Interviewer: The target is an acylphosphatase from Actinomycetota, possibly one domain of the full protein. Its sequence is: MHDVVARSLVVRGRVQGVNYRAWLGERARARGVQGWAANAADGSVEVWLQGAADAVAQVERAARQGPPWGSVDSVQATDADPREVDGFQRR

The starting design, a 94-residue minibinder, is: DEEDDEDDDDVVDFEIAREYLGLSEEDLRLYESMSPRNRRRLGRRMGRILVRNADALRADPREAKRRVRRMMERAIRRFAARRASGGGAGAAAQ

Predicted starting complex, target first:
């Protein structure tokens, strides 16, 4: 049984203007994880990860690390209901 | 003639790259003199350079930053020199 899970993240820190969304997107696509990442007005990056549980967990781990020229201060993550998404998009 | 594509995630904020790598004030002035289109194109090149070197920057930041900074400065100067003379309004490009 291979259920699809969805995770919603709010990533805070020096995460905008640092290629965070592209950096995470490459890792998501490599694992077959779908979703999106979007810059929020408060400076955070909102992330949706959807796919197989193990793959989503790996991409979420990368999201907590972030690129070296950025800095992740905190990540709030919650379970969410899967939705119709295709690929990984930058919003 | 072309509007900006402001929310392109493969574009690195110049000020963040400048602080991280220690780019000079002259590099900043060159960047600020570029058209919005050329700044966006340079930002995409800078983003690609950073992503390609992310592992090295994490593992050996001192050495990797020096090397990446030189790559960035080279890109900035090439882009500025080519575009600074592009309009034909300026005098010789010497």
């Amino acid at each position: 049984m291979h259920d699809v899970v969805a995770r919603s993240l709010v990533v805070r820190g020096r995460v905008q203007g640092v290629n965070y969304r592209a950096w995470l997107g490459e890792r998501a696509r490599a694992r077959g994880v779908q979703g999106w990442a979007a810059n929020a007005a408060d400076g955070s990056v909102e992330v949706w990860l959807q796919g197989a549980a193990d793959a989503v967990a790996q991409v979420e781990r990368a999201a907590r690390q972030g690129p070296p020229w950025g800095s992740v201060d905190s990540v709030q993550a919650t379970d969410a209901d899967p939705r119709e998404v295709d690929g990984f998009q930058r919003r | 003639d072309e509007e900006d594509d402001e929310d392109d995630d493969d574009v690195v904020d110049f000020e963040i790259a400048r602080e991280y790598l220690g780019l000079s004030e002259e590099d900043l002035r060159l960047y600020e003199s570029m058209s919005p289109r050329n700044r966006r194109r340079l930002g995409r090149r800078m983003g690609r350079i950073l992503v390609r070197n992310a592992d090295a920057l994490r593992a050996d930041p001192r050495e990797a930053k020096r090397r990446v900074r030189r790559m960035m400065e080279r890109a900035i100067r090439r882009f500025a020199a080519r575009r600074a003379s592009g309009g034909g309004a300026g005098a010789a490009a010497q």

Where does it sit?

Designer: Mainly over two target loops, one carrying Gly17, Val18 and Asn19, the other Gly66 through Trp69. None of these binders has been made or assayed, so structures and binding effects alike are predictions.

Interviewer: What does swapping Ile16 to Leu, in the binder's first helix, do?

Designer: Predicted binding is about the same, so the start remains the running best. Leucine still touches target Val18 and trades Gly17 for Trp69, suggesting that a similarly sized aliphatic side chain fits.

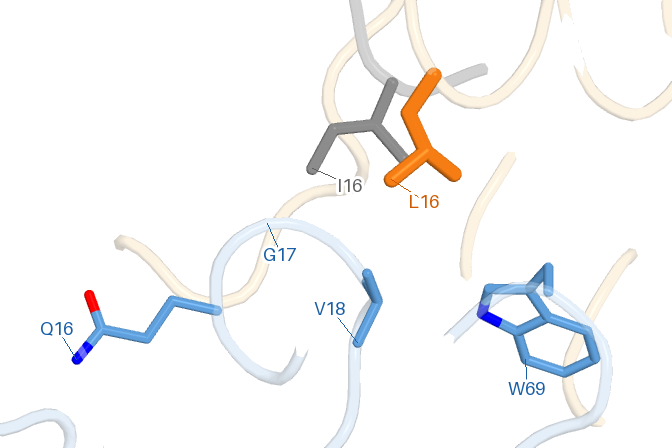
Ile16 to Leu, with the old side chain gray, the new one orange, and target Gly17, Val18 and Trp69 blue. Dashes in these pictures mark polar contacts in a single prediction; only those that persist from model to model count as bonds in the text.

Interviewer: And Ala84 to Gly with Ser85 to Asp, in the binder's tail?

Designer: The pair is predicted to improve binding and is carried forward. Neither position has a lasting target contact before or after, so the contacts don't explain the gain, and neither swap can be credited alone.

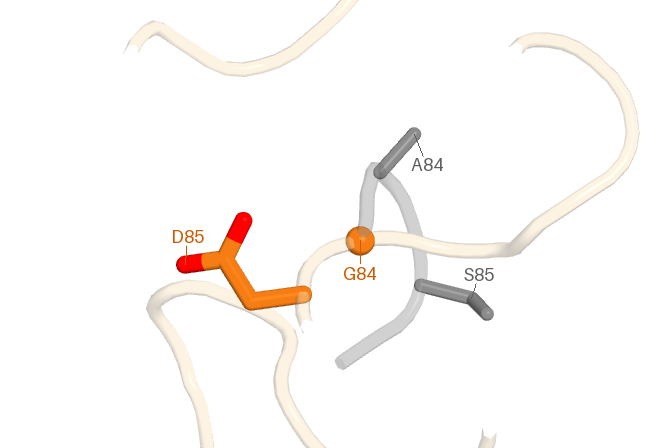
Ala84 to Gly and Ser85 to Asp, with no target residue near enough to draw.

Interviewer: What about Val12 to Phe, in the binder's opening loop, with Leu50 to Tyr, in its third helix?

Designer: The modelled interaction gets weaker, and both are dropped. Phe12 keeps target Val18 and adds Trp69, while Tyr50 reaches beyond Trp69 to both target loops and hydrogen-bonds to the Pro68 backbone. But binder Val51 and Ala54 lose Trp69, so the larger rings may displace their neighbours.

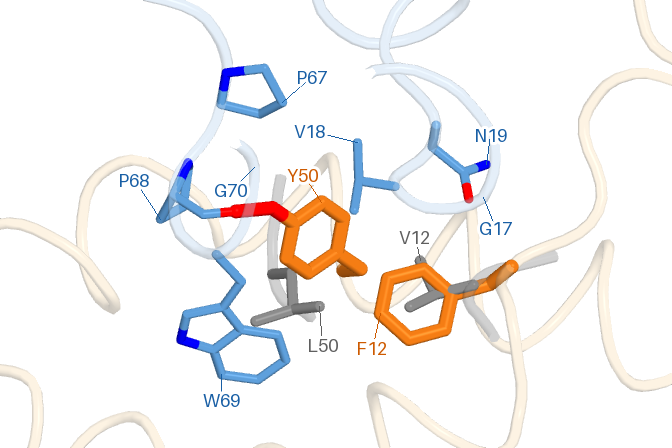
Val12 to Phe and Leu50 to Tyr, with target Val18, Asn19, Pro68 and Trp69.

Interviewer: Ala75 to Leu, in the binder's fourth helix?

Designer: Predicted binding is stronger, and this variant becomes the running best. Neither residue steadily touches the target. Leucine might support the binder's own fold, but that is conjecture.

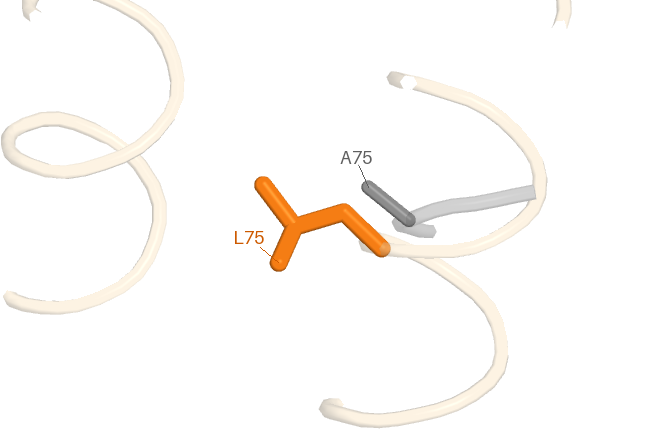
Ala75 to Leu, with no target residue nearby.

Interviewer: How does Arg58 to His fare, in the binder's third helix?

Designer: It is predicted to impair binding, so arginine stays. Arg58 lies against target Gln65 and Pro68 and hydrogen-bonds to the Gly66 backbone. Histidine offers only a hydrogen bond to Gln65, probably lacking the reach for the rest.

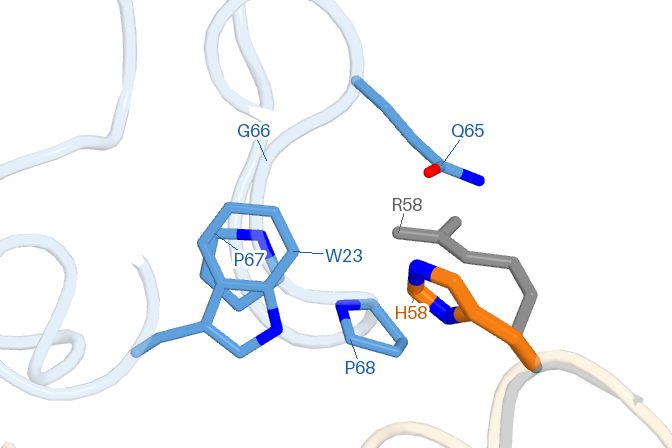
Arg58 to His, with target Gln65, Gly66 and Pro68.

Interviewer: And Val12 to Ile, in the binder's opening loop?

Designer: The modelled interaction gets stronger, and isoleucine is kept. In the running best, valine only grazes target Gly17, Val18 and Asn19, whereas isoleucine settles against Val18. Its extra carbon plausibly closes a small hydrophobic gap.

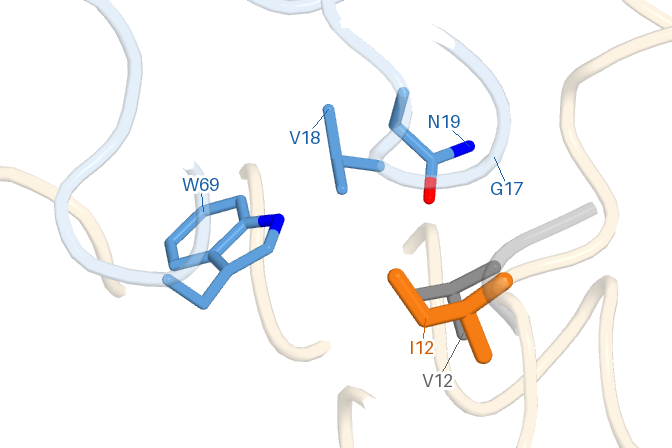
Val12 to Ile, with target Gly17, Val18 and Asn19.

Interviewer: Next door in the binder, Asp13 to Ser?

Designer: Predicted binding is weaker, so aspartate remains. Both make the same backbone-to-backbone hydrogen bond with target Gly17, leaving the loss unexplained by contacts. The negative charge may suit this arginine-bearing surface.

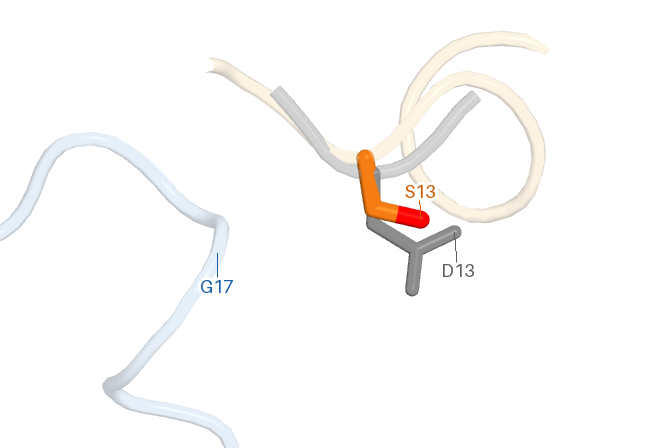
Asp13 to Ser, with target Gly17.

Interviewer: What happens with Glu19 to Asp, in the binder's first helix?

Designer: Predicted binding hardly changes, and glutamate stays. The shorter side chain loses the salt bridge to target Arg14, which suggests that bridge contributes little.

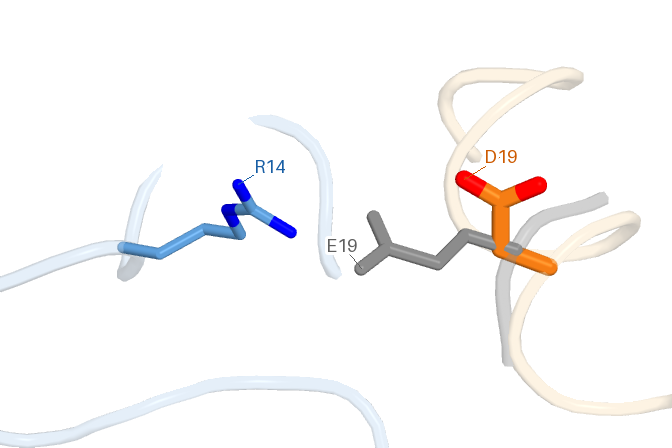
Glu19 to Asp, with target Arg14.

Interviewer: Ala56 to Lys, in the binder's third helix?

Designer: The modelled interaction is much the same, so the swap is left out. Neither residue makes steady contact with the target.

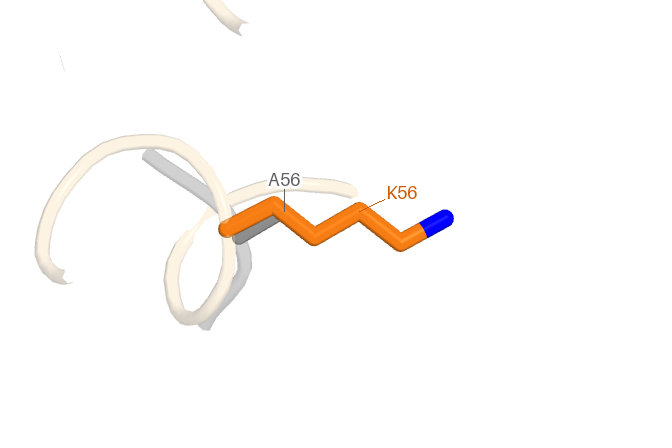
Ala56 to Lys, with no target residue in drawing range.

Interviewer: And Ile12 to Leu, in the binder's opening loop, with Ala54 to Lys, in its third helix?

Designer: Predicted binding is far weaker, and neither is kept. Leu12 still meets target Val18. Ala54 touches only target Trp69, while lysine adds Trp23, Arg27 and a salt bridge to Glu26. Its bulk, or its charge near Arg27, may outweigh that bridge, though leucine's different branching could also be responsible.

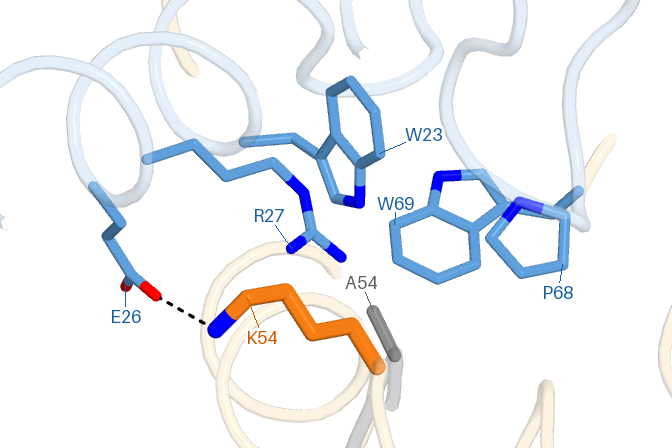
Ala54 to Lys, with target Trp23, Glu26, Arg27 and Trp69.

Interviewer: What about Tyr20 to Arg, in the binder's first helix?

Designer: It is predicted to impair binding severely and is discarded. Tyrosine rests against target Pro68 and Trp69. Arginine keeps Trp69 but loses Pro68 and brings positive charge near target Arg14. Other binder residues gain Trp69, but the opening loop loses its salt bridge to target Arg21 and its hydrogen bond to Asn19. Repulsion and the missing ring probably both matter.

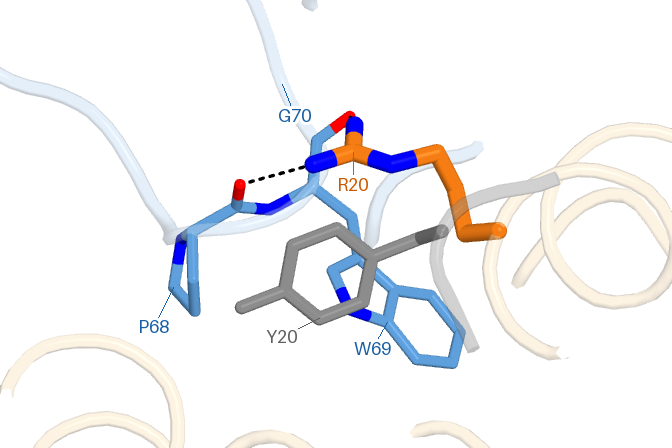
Tyr20 to Arg, with target Pro68 and Trp69.

Interviewer: Val51 to Ile with Arg58 to Leu, both in the binder's third helix?

Designer: The modelled interaction gets much weaker, so the running best stands. Ile51 keeps target Asn19 and Trp23 and gains Ala22, but loses Glu26 and Trp69. Leu58 retains only target Pro68. Losing the Gly66 hydrogen bond echoes the histidine variant, although the two swaps cannot be separated here.

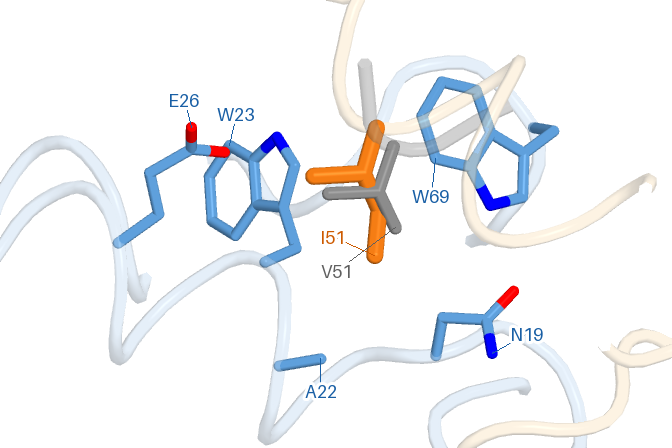
Val51 to Ile, with target Asn19, Ala22, Trp23, Glu26 and Trp69.

Interviewer: How about Tyr20 to Phe with Leu50 to Tyr, in the binder's first and third helices?

Designer: This variant's predicted binding is far weaker, and it is set aside. Phe20 still touches target Pro68 and Trp69, and Tyr50 keeps Trp69. Binder Gly47 gains a backbone hydrogen bond to target Asn19, but binder Val51 loses Trp69, as in the earlier Tyr50 variant.

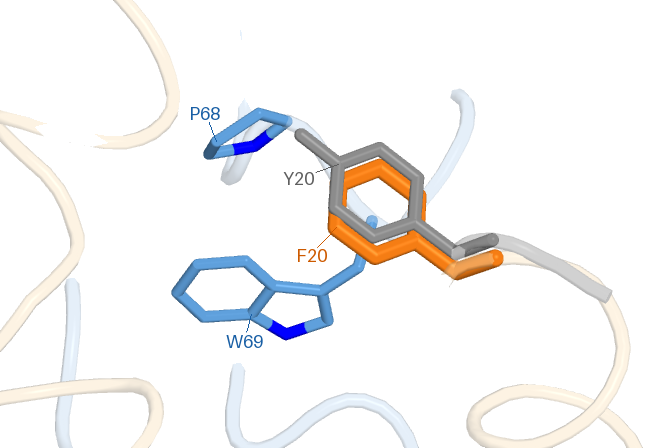
Tyr20 to Phe, with target Pro68 and Trp69.

Interviewer: Asp60 to Arg, in the loop after the binder's third helix?

Designer: Predicted binding is essentially unchanged, and aspartate stays. The charge reverses at a position that engages the target in neither form.

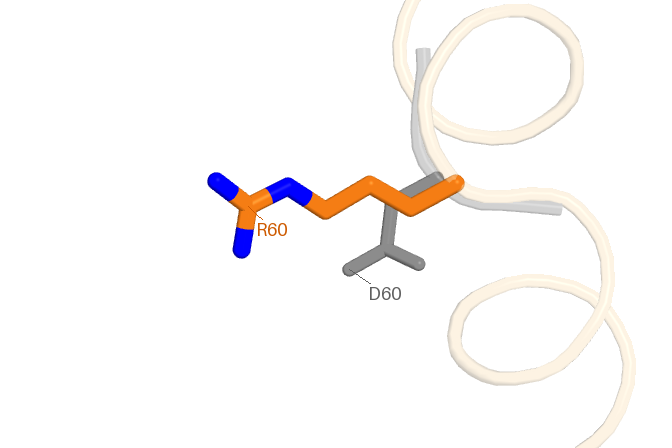
Asp60 to Arg, with no target residue close by.

Interviewer: And Tyr20 to Phe with Ala59 to Arg, in the binder's first and third helices?

Designer: The modelled interaction holds about level, so neither is adopted. Phe20 preserves the packing against target Pro68 and Trp69, and position 59 has no stable contact either way. The tyrosine hydroxyl therefore looks dispensable, which points to Tyr50 as the likelier problem in the earlier Phe20 pair.

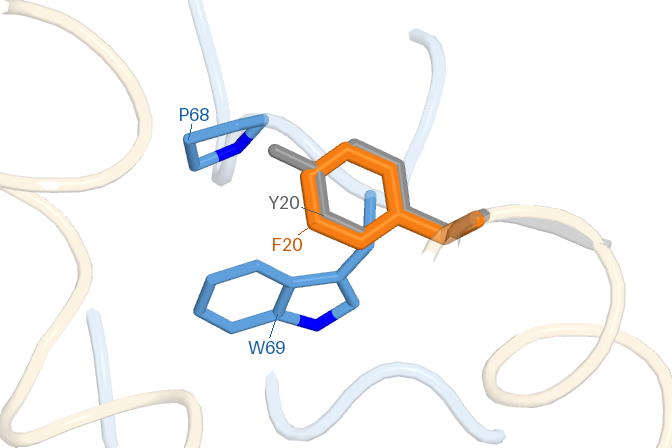
Tyr20 to Phe, beside target Pro68 and Trp69.

Interviewer: Glu6 to Asp, in the binder's opening loop?

Designer: It is predicted to leave binding about the same and is not retained. Neither acid holds on to the target. Binder Val51 loses target Trp69 here too, so that loss alone probably cannot explain the earlier setbacks.

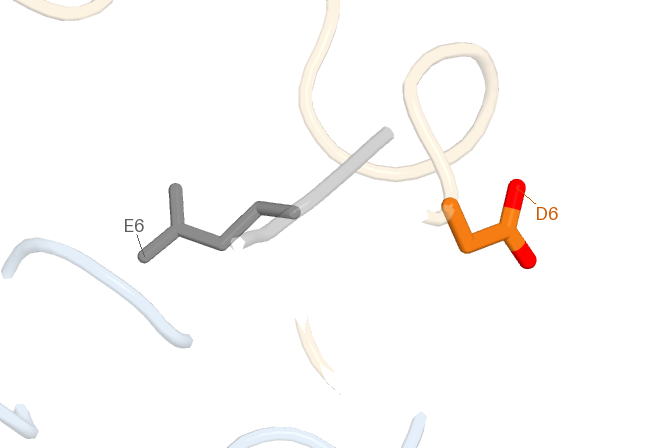
Glu6 to Asp, with the old binder laid onto the new pose and no target residue near enough to draw.

Interviewer: What does Ile16 to Phe do, in the binder's first helix?

Designer: Predicted binding becomes much weaker, and isoleucine stays. Both touch target Arg14 and Val18, so the contacts don't show why. Since leucine is tolerated, the rigid ring may simply be too bulky.

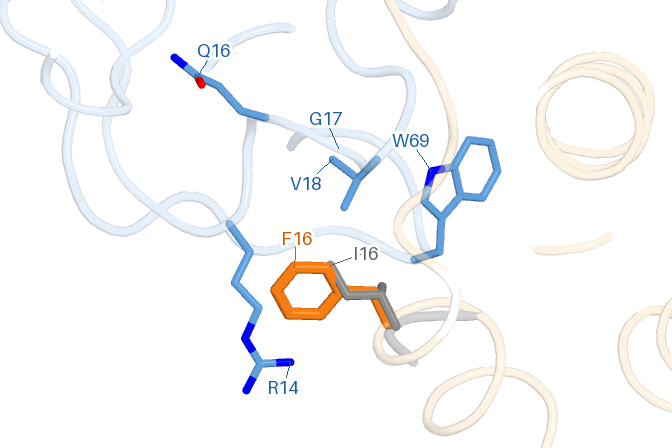
Ile16 to Phe, with target Arg14, Val18 and Trp69.

Interviewer: Which design comes out best overall?

Designer: The one combining Val12 to Ile, Ala75 to Leu, Ala84 to Gly and Ser85 to Asp. Its predicted binding is far stronger than the start's, and its interface is modelled with confidence. Its sequence is: DEEDDEDDDDVIDFEIAREYLGLSEEDLRLYESMSPRNRRRLGRRMGRILVRNADALRADPREAKRRVRRMMERLIRRFAARRGDGGGAGAAAQ

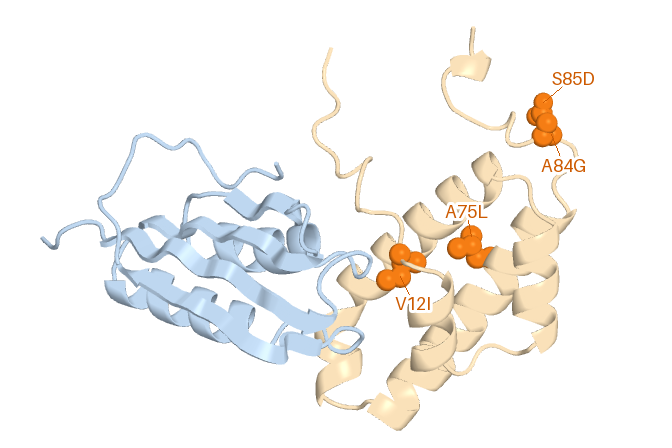
The final complex, with the target pale blue, the binder pale orange, and side chains that differ from the start as orange spheres.

Interviewer: So what does this target want from a binder?

Designer: The predictions favor closely fitted hydrophobic packing around target Val18, Pro68 and Trp69. On the binder, that means isoleucine at 12, isoleucine or leucine at 16, and an aromatic ring at 20. Leu50, Val51, Ala54 and Leu57 complete the cover over target Trp69, though the first three change only in paired swaps and Leu57 is never varied.

For polar contacts, they favor binder Arg58 reaching the target's Gly66 backbone, and aspartate over serine at binder position 13. Binder Asp9, Asp10 and Asp55 pair with target Arg21, Arg90 and Arg27, but their individual worth is untested. Away from the interface, Leu75 and the Gly84 and Asp85 pair are favored for unclear reasons.

The predictions argue against phenylalanine at 16, arginine at 20 and shorter side chains at 58, and less directly against tyrosine at 50 and lysine at 54. Extra contacts from a larger side chain do not by themselves mean stronger predicted binding.